Reading an antibody interface on a fungal BTB protein

The starting design is an antibody Fv modelled against a BTB domain-containing protein from Rhizophagus irregularis, possibly just one domain of it. Its heavy-chain loops lie along a largely helical patch, while the light chain meets an adjoining loop. No binding was measured; every structure and outcome here is a computed prediction.

Target: MYTGRVKDVLTDLEEWIDLLYGSSRFIIPFLIQKCEKSISKYVNNDNVEEITKIATDCGAEQLLRYCQKLESKNRDALYLLDI

Starting design: VH: EVQLVESGGGLIQPGGSLRLSCAASGLTSFGSVWSWVRQAPGKGLEWVSVILGGSYTRYADSVKGRFTISRDNSKNTLYLQMNSLRAEDTAVYYCARAYKDDESWGQGTLVTVSS VL: DIQMTQSPSSLSASVGDRVTITCQASQDISKYLNWYQQKPGKAPKLLIYDATSLQTGVPSRFSGSGSGTDFTFTISSLQPEDIATYYCQQVNNGVPTFGQGTRLEIK

Computed backbone of the complex, before any changes:
């Protein structure tokens, strides 16, 4: 099923990333912040490296800090399991 | 390469209503920032409204409560519902789309509010 | 609200001249300023974004500089097709505002 519509071929995460790029061009702080909050809900161990690069490209500092915190928390959890 | 065409302008009495449409040709991203910008005859550009992601909206103070921006994704069309029109709303209304490094503008549609 | 003040309001110059237009913001807008060209009867066209970055397809005779509150737009060698009104627009802080415009004419 092909419609040619962007929504039909994107996930919710991909749509939020797309919006982050758009709102960064227009420098719309509240919208950038909305995108950062929404993207953070999808961050996991499998995608955190890619999302860190996106946050850097867009200057999305809150999302970047969230990704770094998640990576730190995962290292702490692995250490605790060894106990 | 996205082309935008506005329509729905015309002559209306004060207090009346009009709905402007902006039809986009070609694929547009959900993440596009859509705007309405107006220009009164012989005057400068004035931003009117913005929508992003179908639900995030902002309005210029001069139009808040009277104008509503919206999108119909299935028709690839941007709308501006204009209510309680005043003489100072007389202008050419442009739609514009920004996505990453791309920006497109329509040709404009004239709205004249006069007795 | 951020106010944008353009100077001059109109300008007359000869083909080949260097043309300079300035724009001043009422508060710091970092680099978040665009320059537009509007020819009579046409929609505005983006020339420069982020104060200095040339939009794709725009001739290299157009340039921009500045940051903070003071910005400059330059045409290095004026061409006949550059007759237009030029606008600055700030996009910082989520509500875009335009300068009043500068009408450029050929002598």
């Amino acid at each position: 099923m092909y419609t040619g519509r962007v929504k039909d071929v994107l996930t919710d995460l991909e749509e939020w990333i797309d919006l982050l790029y758009g709102s960064s061009r227009f420098i719309i702080p509240f919208l950038i912040q909305k995108c950062e909050k929404s993207i953070s809900k999808y961050v996991n161990n499998d995608n955190v490296e890619e999302i860190t690069k996106i946050a850097t490209d867009c200057g999305a500092e809150q999302l970047l800090r969230y990704c770094q915190k998640l990576e730190s928390k995962n290292r702490d959890a692995l250490y605790l399991l060894d106990i | 390469e996205v082309q935008l065409v506005e329509s729905g302008g015309g002559l209306i009495q004060p207090g009346g209503s009009l709905r402007l449409s902006c039809a986009a040709s070609g694929l547009t991203s959900f993440g596009s920032v859509w705007s309405w910008v107006r220009q009164a005859p012989g005057k400068g550009l004035e931003w009117v409204s913005v929508i992003l992601g179908g639900s995030y909206t902002r309005y210029a103070d001069s139009v808040k409560g009277r104008f509503t921006i919206s999108r119909d994704n299935s028709k690839n069309t941007l709308y501006l519902q204009m209510n309680s029109l005043r003489a100072e709303d007389t202008a050419v209304y442009y739609c514009a789309r920004a996505y990453k490094d791309d920006e497109s503008w329509g040709q404009g549609t004239l709205v004249t509010v006069s007795s | 609200d951020i106010q944008m003040t353009q100077s001059p309001s109109s300008l007359s110059a000869s083909v080949g001249d260097r043309v300079t237009i300035t724009c001043q913001a009422s508060q710091d807008i970092s680099k978040y300023l665009n320059w537009y060209q509007q020819k009579p009867g046409k929609a505005p066209k983006l020339l420069i974004y982020d104060a200095t970055s040339l939009q794709t397809g725009v001739p290299s005779r157009f340039s921009g500089s500045g940051s903070g509150t003071d910005f400059t737009f330059t045409i290095s060698s004026l061409q006949p097709e550059d007759i237009a009104t030029y606008y600055c627009q700030q996009v910082n802080n989520g509500v875009p505002t335009f300068g009043q415009g500068t009408r450029l004419e050929i002598k």

Heavy- and light-chain residues carry the prefixes H: and L:, and unprefixed residues belong to the target. Numbering runs sequentially along each chain.

At the outset, H:S29, H:Y99 and the backbone of H:G31 hydrogen-bond to D18. H:F30 and H:L52 rest against L19, H:V33 meets F26, and H:Y56 covers I28, F30 and L31. R25 pairs with H:E103 and the backbone of H:K100, while L:Y32 and L:G94 hold I27. Each mutant is built from and compared with the incumbent, the best design so far.

Q: H:F30, in CDR-H1, lies against E15 and L19. Does H:F30→R gain or lose affinity?

A: Neither; predicted affinity is about the same, and the incumbent stays. The arginine forms a salt bridge with E15 but leaves L19, and the pose shifts. The new charge pair may roughly offset the lost hydrophobic contact.

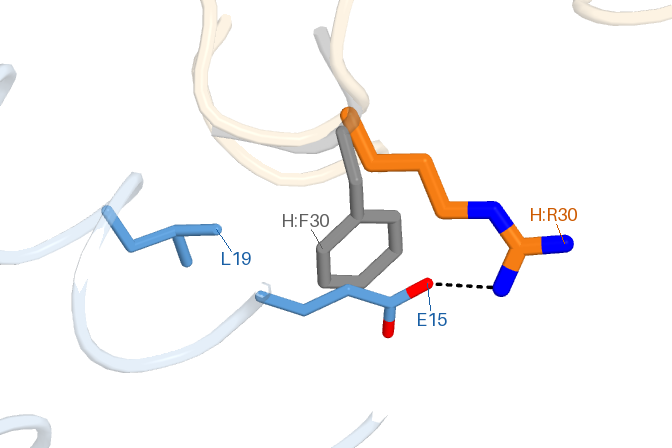
H:F30→R beside E15 and L19, with the old side chain gray, the new one orange and target residues blue. In every panel, a dashed line is a polar contact in that particular model; the text follows the consensus of the predictions, so the two can differ.

Q: H:S29, H:G31 and H:Y99 all bond to D18, and H:L52 touches L19 and S23. What does H:S29→A + H:G31→E + H:L52→S + H:Y99→A do to affinity?

A: It lowers predicted affinity, and the mutant cannot be placed reliably. Removing hydroxyls around D18, adding an acid nearby and shrinking a hydrophobic side chain could each contribute.

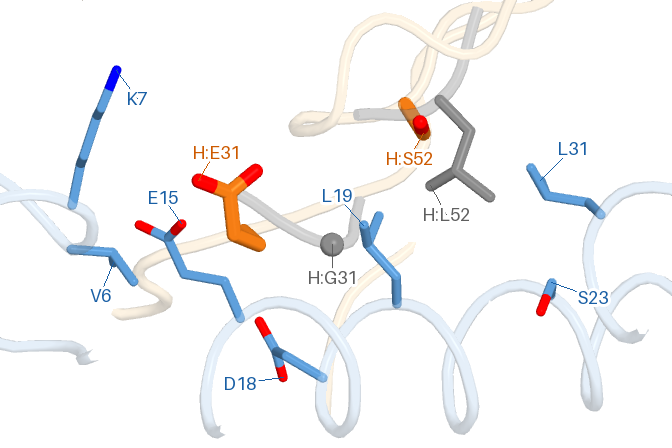
H:L52→S and H:G31→E near D18, L19 and S23, with the mutant laid onto the earlier pose.

Q: H:Y56, in CDR-H2, covers I28, F30 and L31, while H:D101 has no consistent contact. What is the likely effect of H:Y56→P + H:D101→F?

A: Likely a loss in binding, with no dependable pose. Proline offers much less surface to that hydrophobic patch and may distort the loop, though the second substitution could also matter.

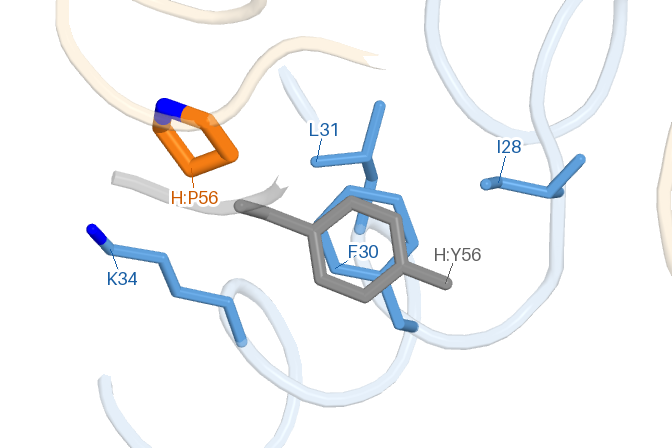
H:Y56→P beside I28, F30 and L31.

Q: H:S35, at the end of CDR-H1, only grazes F26. Does the H:S35→V mutant retain less affinity than the incumbent?

A: Yes, it is predicted to retain less, and its placement is uncertain. So faint a contact does not explain the loss; a branched side chain may fit poorly within the antibody itself.

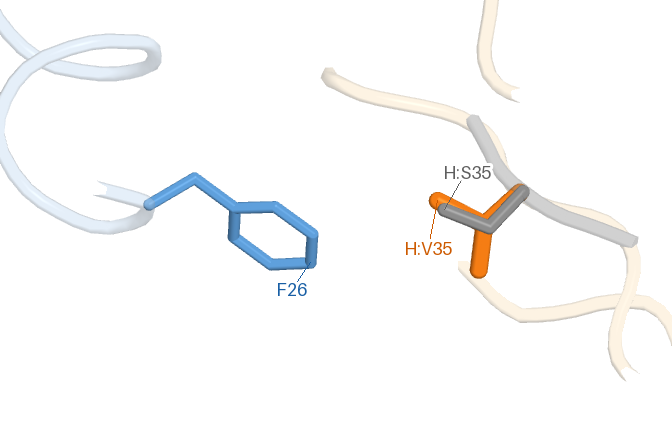
H:S35→V near F26, with the mutant laid onto the earlier pose.

Q: H:L52, in CDR-H2, sits against L19 and S23. Could you tell me whether H:L52→A loses or gains affinity?

A: It loses predicted affinity, and no convincing pose emerges. This lone substitution suggests that leucine's reach matters, since alanine would leave a gap against the target.

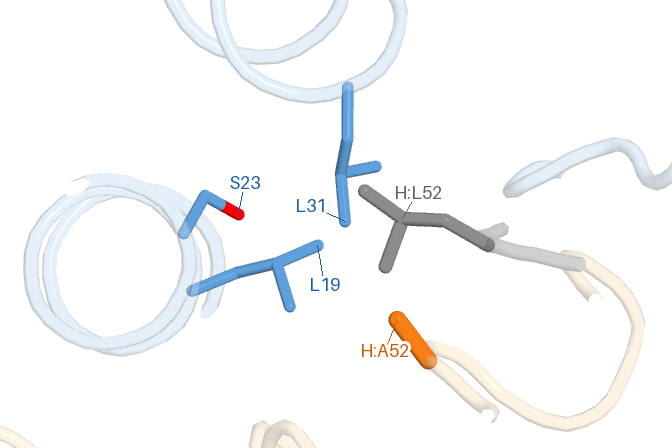
H:L52→A beside L19, S23 and L31.

Q: In CDR-H3, H:A98 makes no lasting contact, while H:K100 touches Y21 and bonds to R25 through its backbone. Is H:A98→Y + H:K100→M harmful or helpful?

A: Helpful, according to the prediction, and this mutant becomes the incumbent. In a shifted pose, H:Y98 lies against R25 and F26. H:M100 reaches I17, D18 and Y21, and its backbone now bonds to D18. The ring probably fills unused space, and methionine removes a positive charge near R25, but their shares cannot be separated.

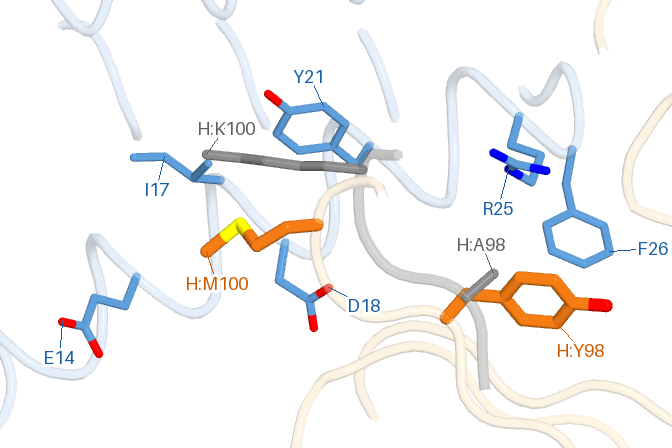
H:K100→M and H:A98→Y near I17, Y21, R25 and F26, with the old binder laid onto the new pose.

Q: H:Y56 now touches I28 and F30, and H:Y98 touches R25 and F26. Does H:Y56→F + H:Y98→A gain or lose affinity?

A: It loses affinity in the model. Phenylalanine keeps the I28 and F30 contacts, but alanine hardly reaches R25 and leaves F26. That points toward the missing ring at H:98, although the pose moves and neither substitution is tested alone.

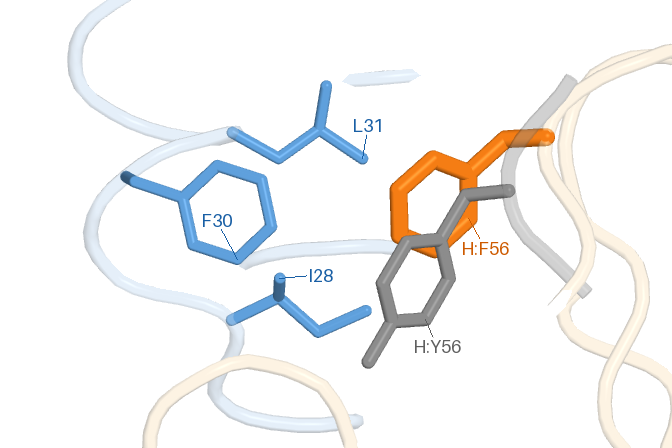
H:Y56→F beside I28, F30 and L31.

Q: H:G31 brushes D18, and H:S32 touches L19 and bonds to D18 through its backbone. L:Y32 meets I27, and L:P96 meets F26. What does H:G31→D + H:S32→K + L:Y32→M + L:P96→K do to affinity?

A: It lowers predicted affinity sharply, leaving no trustworthy pose. Aspartate beside D18 risks repulsion and lysine beside F26 risks burying a charge, but no single cause is established.

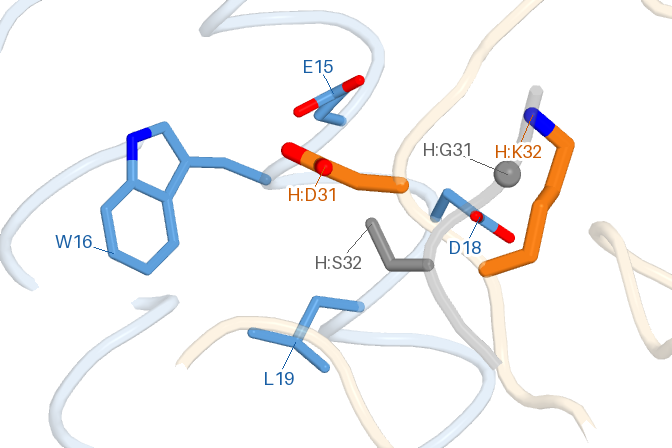
H:S32→K and H:G31→D near D18 and L19, with the mutant laid onto the earlier pose.

Q: H:G31 and H:G53 skim D18 and L19 respectively, H:Y56 touches I28 and F30, and L:Y32 touches I27. What is the likely effect of H:G31→T + H:G53→S + H:Y56→F + L:Y32→P?

A: Likely a loss in binding. Threonine adds little, serine settles against D18 and L19, phenylalanine also reaches L31, and proline still meets I27. The pose shifts and H:M100 leaves I17, but the contacts give no clear reason for the decline.

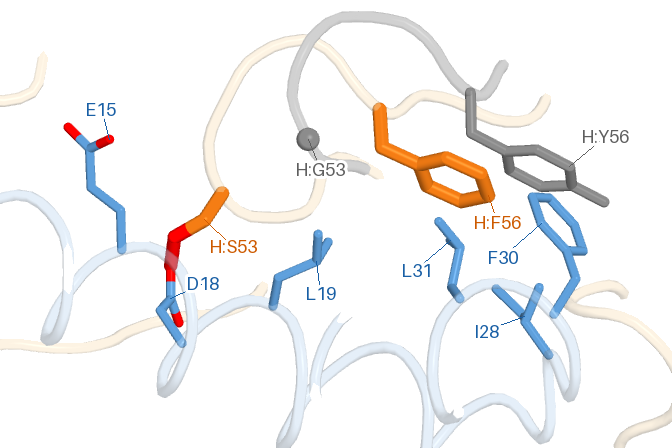
H:Y56→F and H:G53→S near D18, L19, I28, F30 and L31.

Q: H:G31 brushes D18, H:V33 meets G22 and F26, H:Y56 covers I28 and F30, and L:P96 touches F26. Does H:G31→Y + H:V33→Q + H:Y56→W + L:P96→L retain less affinity than the incumbent?

A: No, it is predicted to hold far more, and it takes over as incumbent. H:Y31 stretches across E14, I17, D18 and Y21, and H:Q33 hydrogen-bonds to D18. H:W56 spans L19, I28 and L31, while L:L96 stays on F26. The pose shifts, bringing H:F30 to Y2, K7 and L10. Larger side chains seem to cover the site more fully, though the gain belongs to the set.

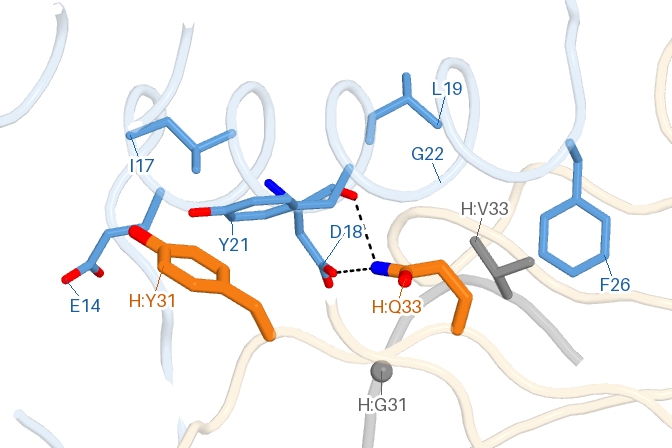
H:V33→Q and H:G31→Y near E14, I17, D18, Y21 and G22.

Q: H:Y31 spans E14, I17, D18 and Y21, and the H:S32 backbone bonds to D18. H:L52 meets G22 and F26, and H:Y98 meets R25 and F26. Could you say whether H:Y31→S + H:S32→L + H:L52→F + H:Y98→I loses or gains affinity?

A: It loses a great deal of predicted affinity, and its position is unresolved. Both tyrosine rings disappear, and phenylalanine may be too bulky against G22. Any of the substitutions could contribute.

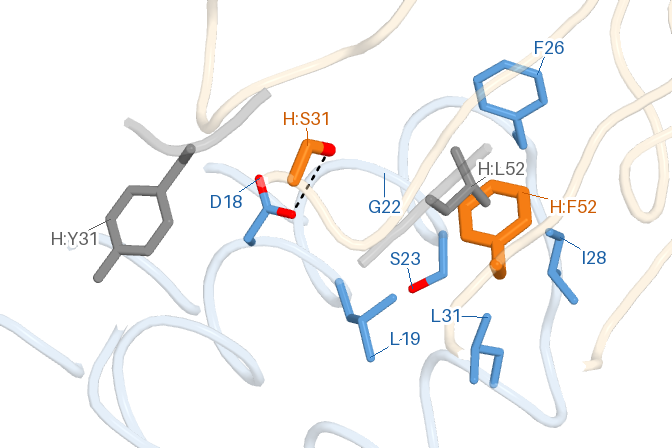
H:L52→F and H:Y31→S near D18, L19, G22 and F26.

Q: H:S32 bonds to D18 through its backbone. Is H:S32→V harmful or helpful?

A: Helpful in the model, making this the new incumbent. Valine itself scarcely contacts D18, and the backbone bond passes to H:Y31, which leaves Y21. H:F30 trades Y2 and E14 for D8 and V9. The benefit is probably indirect, through the shape of CDR-H1.

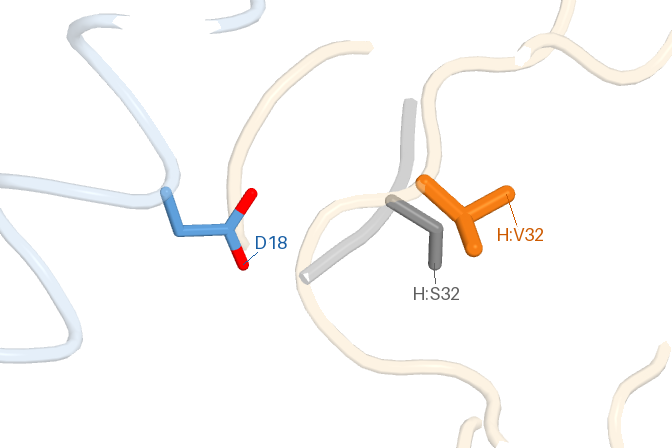
H:S32→V beside D18.

Q: H:Y31 lies along E14, I17 and D18, and H:W56 covers L19, F30 and L31. Does H:Y31→S + H:W56→P gain or lose affinity?

A: It loses heavily in predicted affinity. Serine keeps only D18 and proline only L31. The pose shifts, and H:F30 leaves D8 and L10. These small side chains apparently cannot replace the surface the rings supplied.

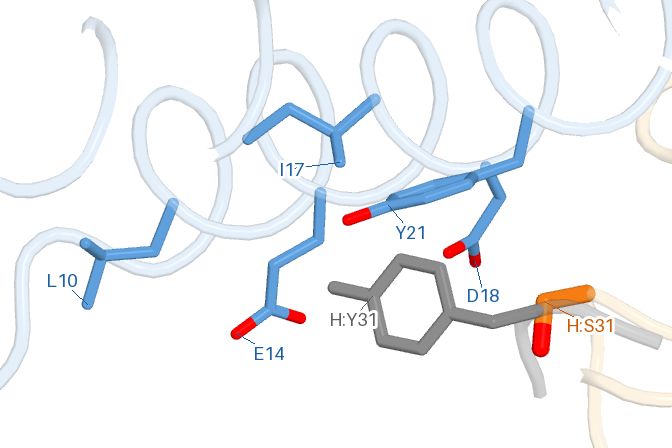
H:Y31→S near E14, I17 and D18.

Q: H:Y31 lies along E14, I17 and D18. H:G53 skims D18 and L19, H:R58 grazes F30, and L:N93 makes a backbone bond with I27. What does H:Y31→A + H:G53→R + H:R58→M + L:N93→V do to affinity?

A: It greatly lowers predicted affinity. H:R53 forms salt bridges with E15 and D18, H:M58 finds Y2, and L:V93 keeps the backbone bond. But alanine touches only D18, and in the shifted pose H:F30 leaves K7, D8 and V9. The new charge pairs do not appear to make up for the lost packing.

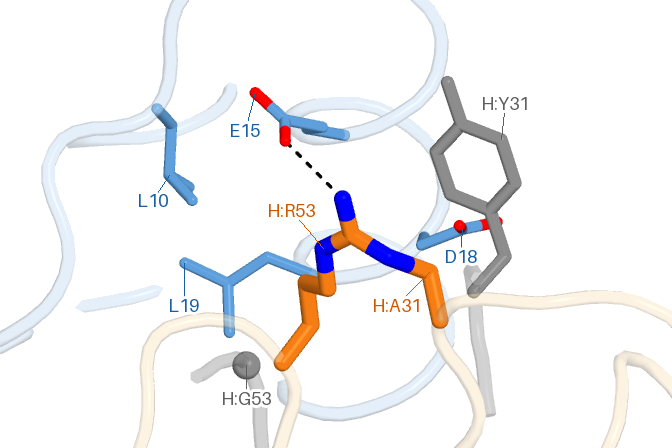
H:Y31→A and H:G53→R near E15, D18 and L19, with the old binder laid onto the new pose.

Q: Besides its side-chain contacts with E14, I17 and D18, H:Y31 bonds to D18 through its backbone. What is the likely effect of H:Y31→G alone?

A: Likely a large loss in binding. The backbone bond survives, but H:F30 abandons K7, D8 and V9 for E14 and I17. This isolates the tyrosine's value: it probably both covers the helix and keeps its neighbour on the target's loop.

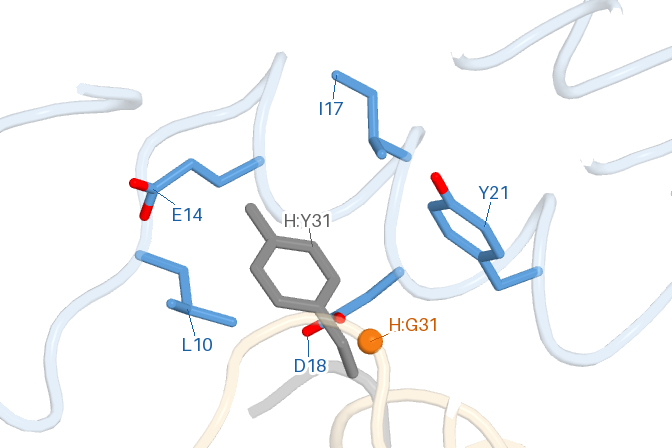
H:Y31→G near L10, E14, I17 and D18.

Q: H:G53 skims D18 and L19, and H:W56 covers L19, F30 and L31. H:Y98 meets R25 and F26, while H:M100 touches Y21 and bonds to R25 through its backbone. Does H:G53→A + H:W56→L + H:Y98→Q + H:M100→P retain less affinity than the incumbent?

A: Yes, far less is predicted, and no pose is well supported. Losing both rings is a plausible cause, and proline may also bend CDR-H3 away from R25.

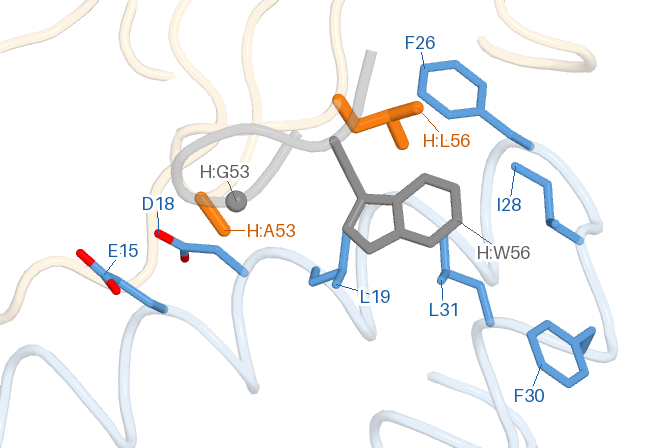
H:W56→L and H:G53→A near D18, L19, F30 and L31.

Q: H:Q33 meets G22 and F26 and now hydrogen-bonds to R25, which H:Y99 grazes. H:W56 covers L19, F30 and L31, and H:M100 touches Y21 with its backbone bonded to R25. Could you tell me whether H:Q33→T + H:W56→M + H:Y99→E + H:M100→W loses or gains affinity?

A: It loses a large amount of predicted affinity. H:T33 keeps only F26, H:M56 only L31 and H:W100 only Y21, while H:E99 finds no regular partner. R25 pairs with H:E103 and L:Y36 instead, which seems not to compensate for the thinner coverage.

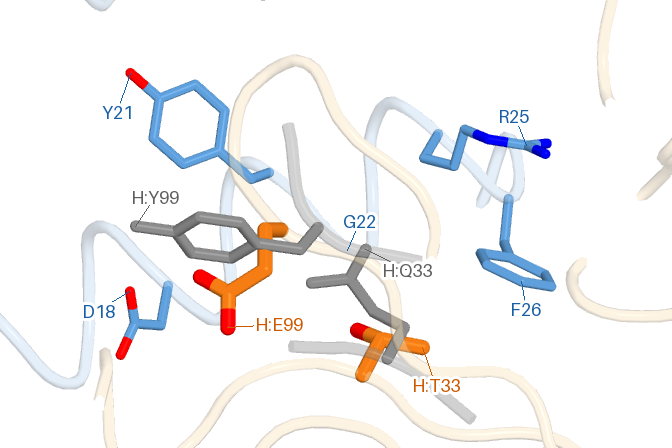
H:Q33→T and H:Y99→E near G22, R25 and F26.

Q: H:F30 rests on K7, D8, V9 and L10, and H:Y31 on E14, I17 and D18. Is H:F30→L + H:Y31→R harmful or helpful?

A: Harmful, the prediction says. Leucine touches L10 and D18 but loses the rest of the loop. Arginine lies against I17 and Y21 and keeps the backbone bond to D18, without forming a salt bridge. H:W56 also leaves F30. The aromatic pair seems to fit this surface better.

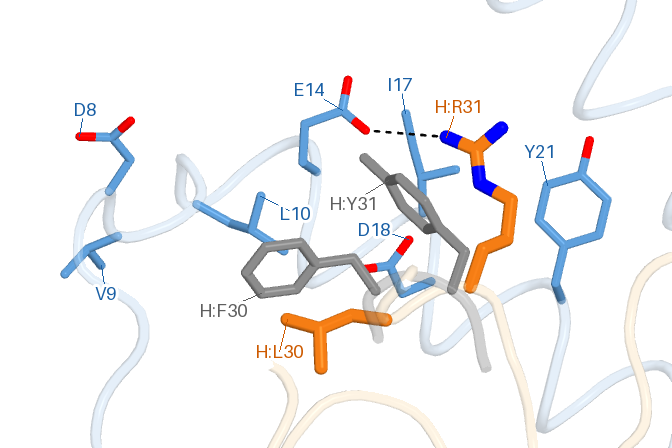
H:Y31→R and H:F30→L near D8, V9, L10, I17, D18 and Y21.

The best design overall carries H:G31→Y + H:S32→V + H:V33→Q + H:Y56→W + H:A98→Y + H:K100→M + L:P96→L. It is predicted to bind far better than the start, and its interface is modelled with confidence.

Final design: VH: EVQLVESGGGLIQPGGSLRLSCAASGLTSFYVQWSWVRQAPGKGLEWVSVILGGSWTRYADSVKGRFTISRDNSKNTLYLQMNSLRAEDTAVYYCARYYMDDESWGQGTLVTVSS VL: DIQMTQSPSSLSASVGDRVTITCQASQDISKYLNWYQQKPGKAPKLLIYDATSLQTGVPSRFSGSGSGTDFTFTISSLQPEDIATYYCQQVNNGVLTFGQGTRLEIK

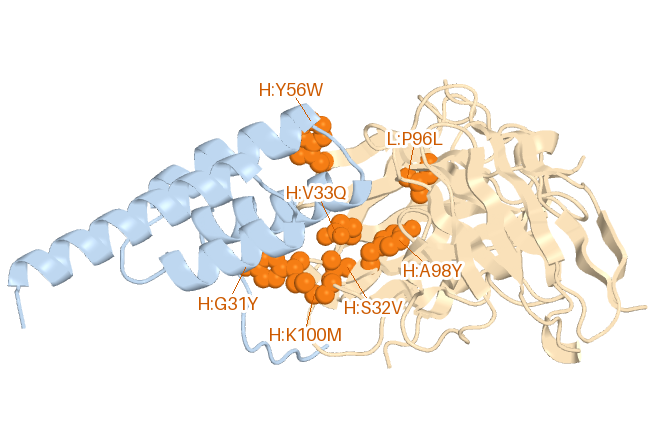
The whole final complex, with the target pale blue, the binder pale orange and side chains that differ from the start as orange spheres.

For this target, the predictions favor broad aromatic coverage. The clearest case is tyrosine at H:31 over E14, I17 and D18, with phenylalanine at H:30 on the loop from K7 to L10 and valine at H:32 probably shaping CDR-H1. Tryptophan at H:56 over L19, F30 and L31, and tyrosine at H:98 against R25 and F26, are also favored, though only tested in combinations.

F26 sits in a mostly hydrophobic cradle that includes H:V50, H:L52, L:V91 and L:L96. Polar contacts complete the fit: H:Q33 and the H:M100 backbone bond to R25, and the backbones of L:N93 and L:G94 bond to I27 and F26.

The predictions argue against shrinking H:Y31 or H:L52 and against valine at H:35. More tentatively, they discourage acids beside D18, prolines in the contacting heavy-chain loops, and giving up aromatic packing for salt bridges.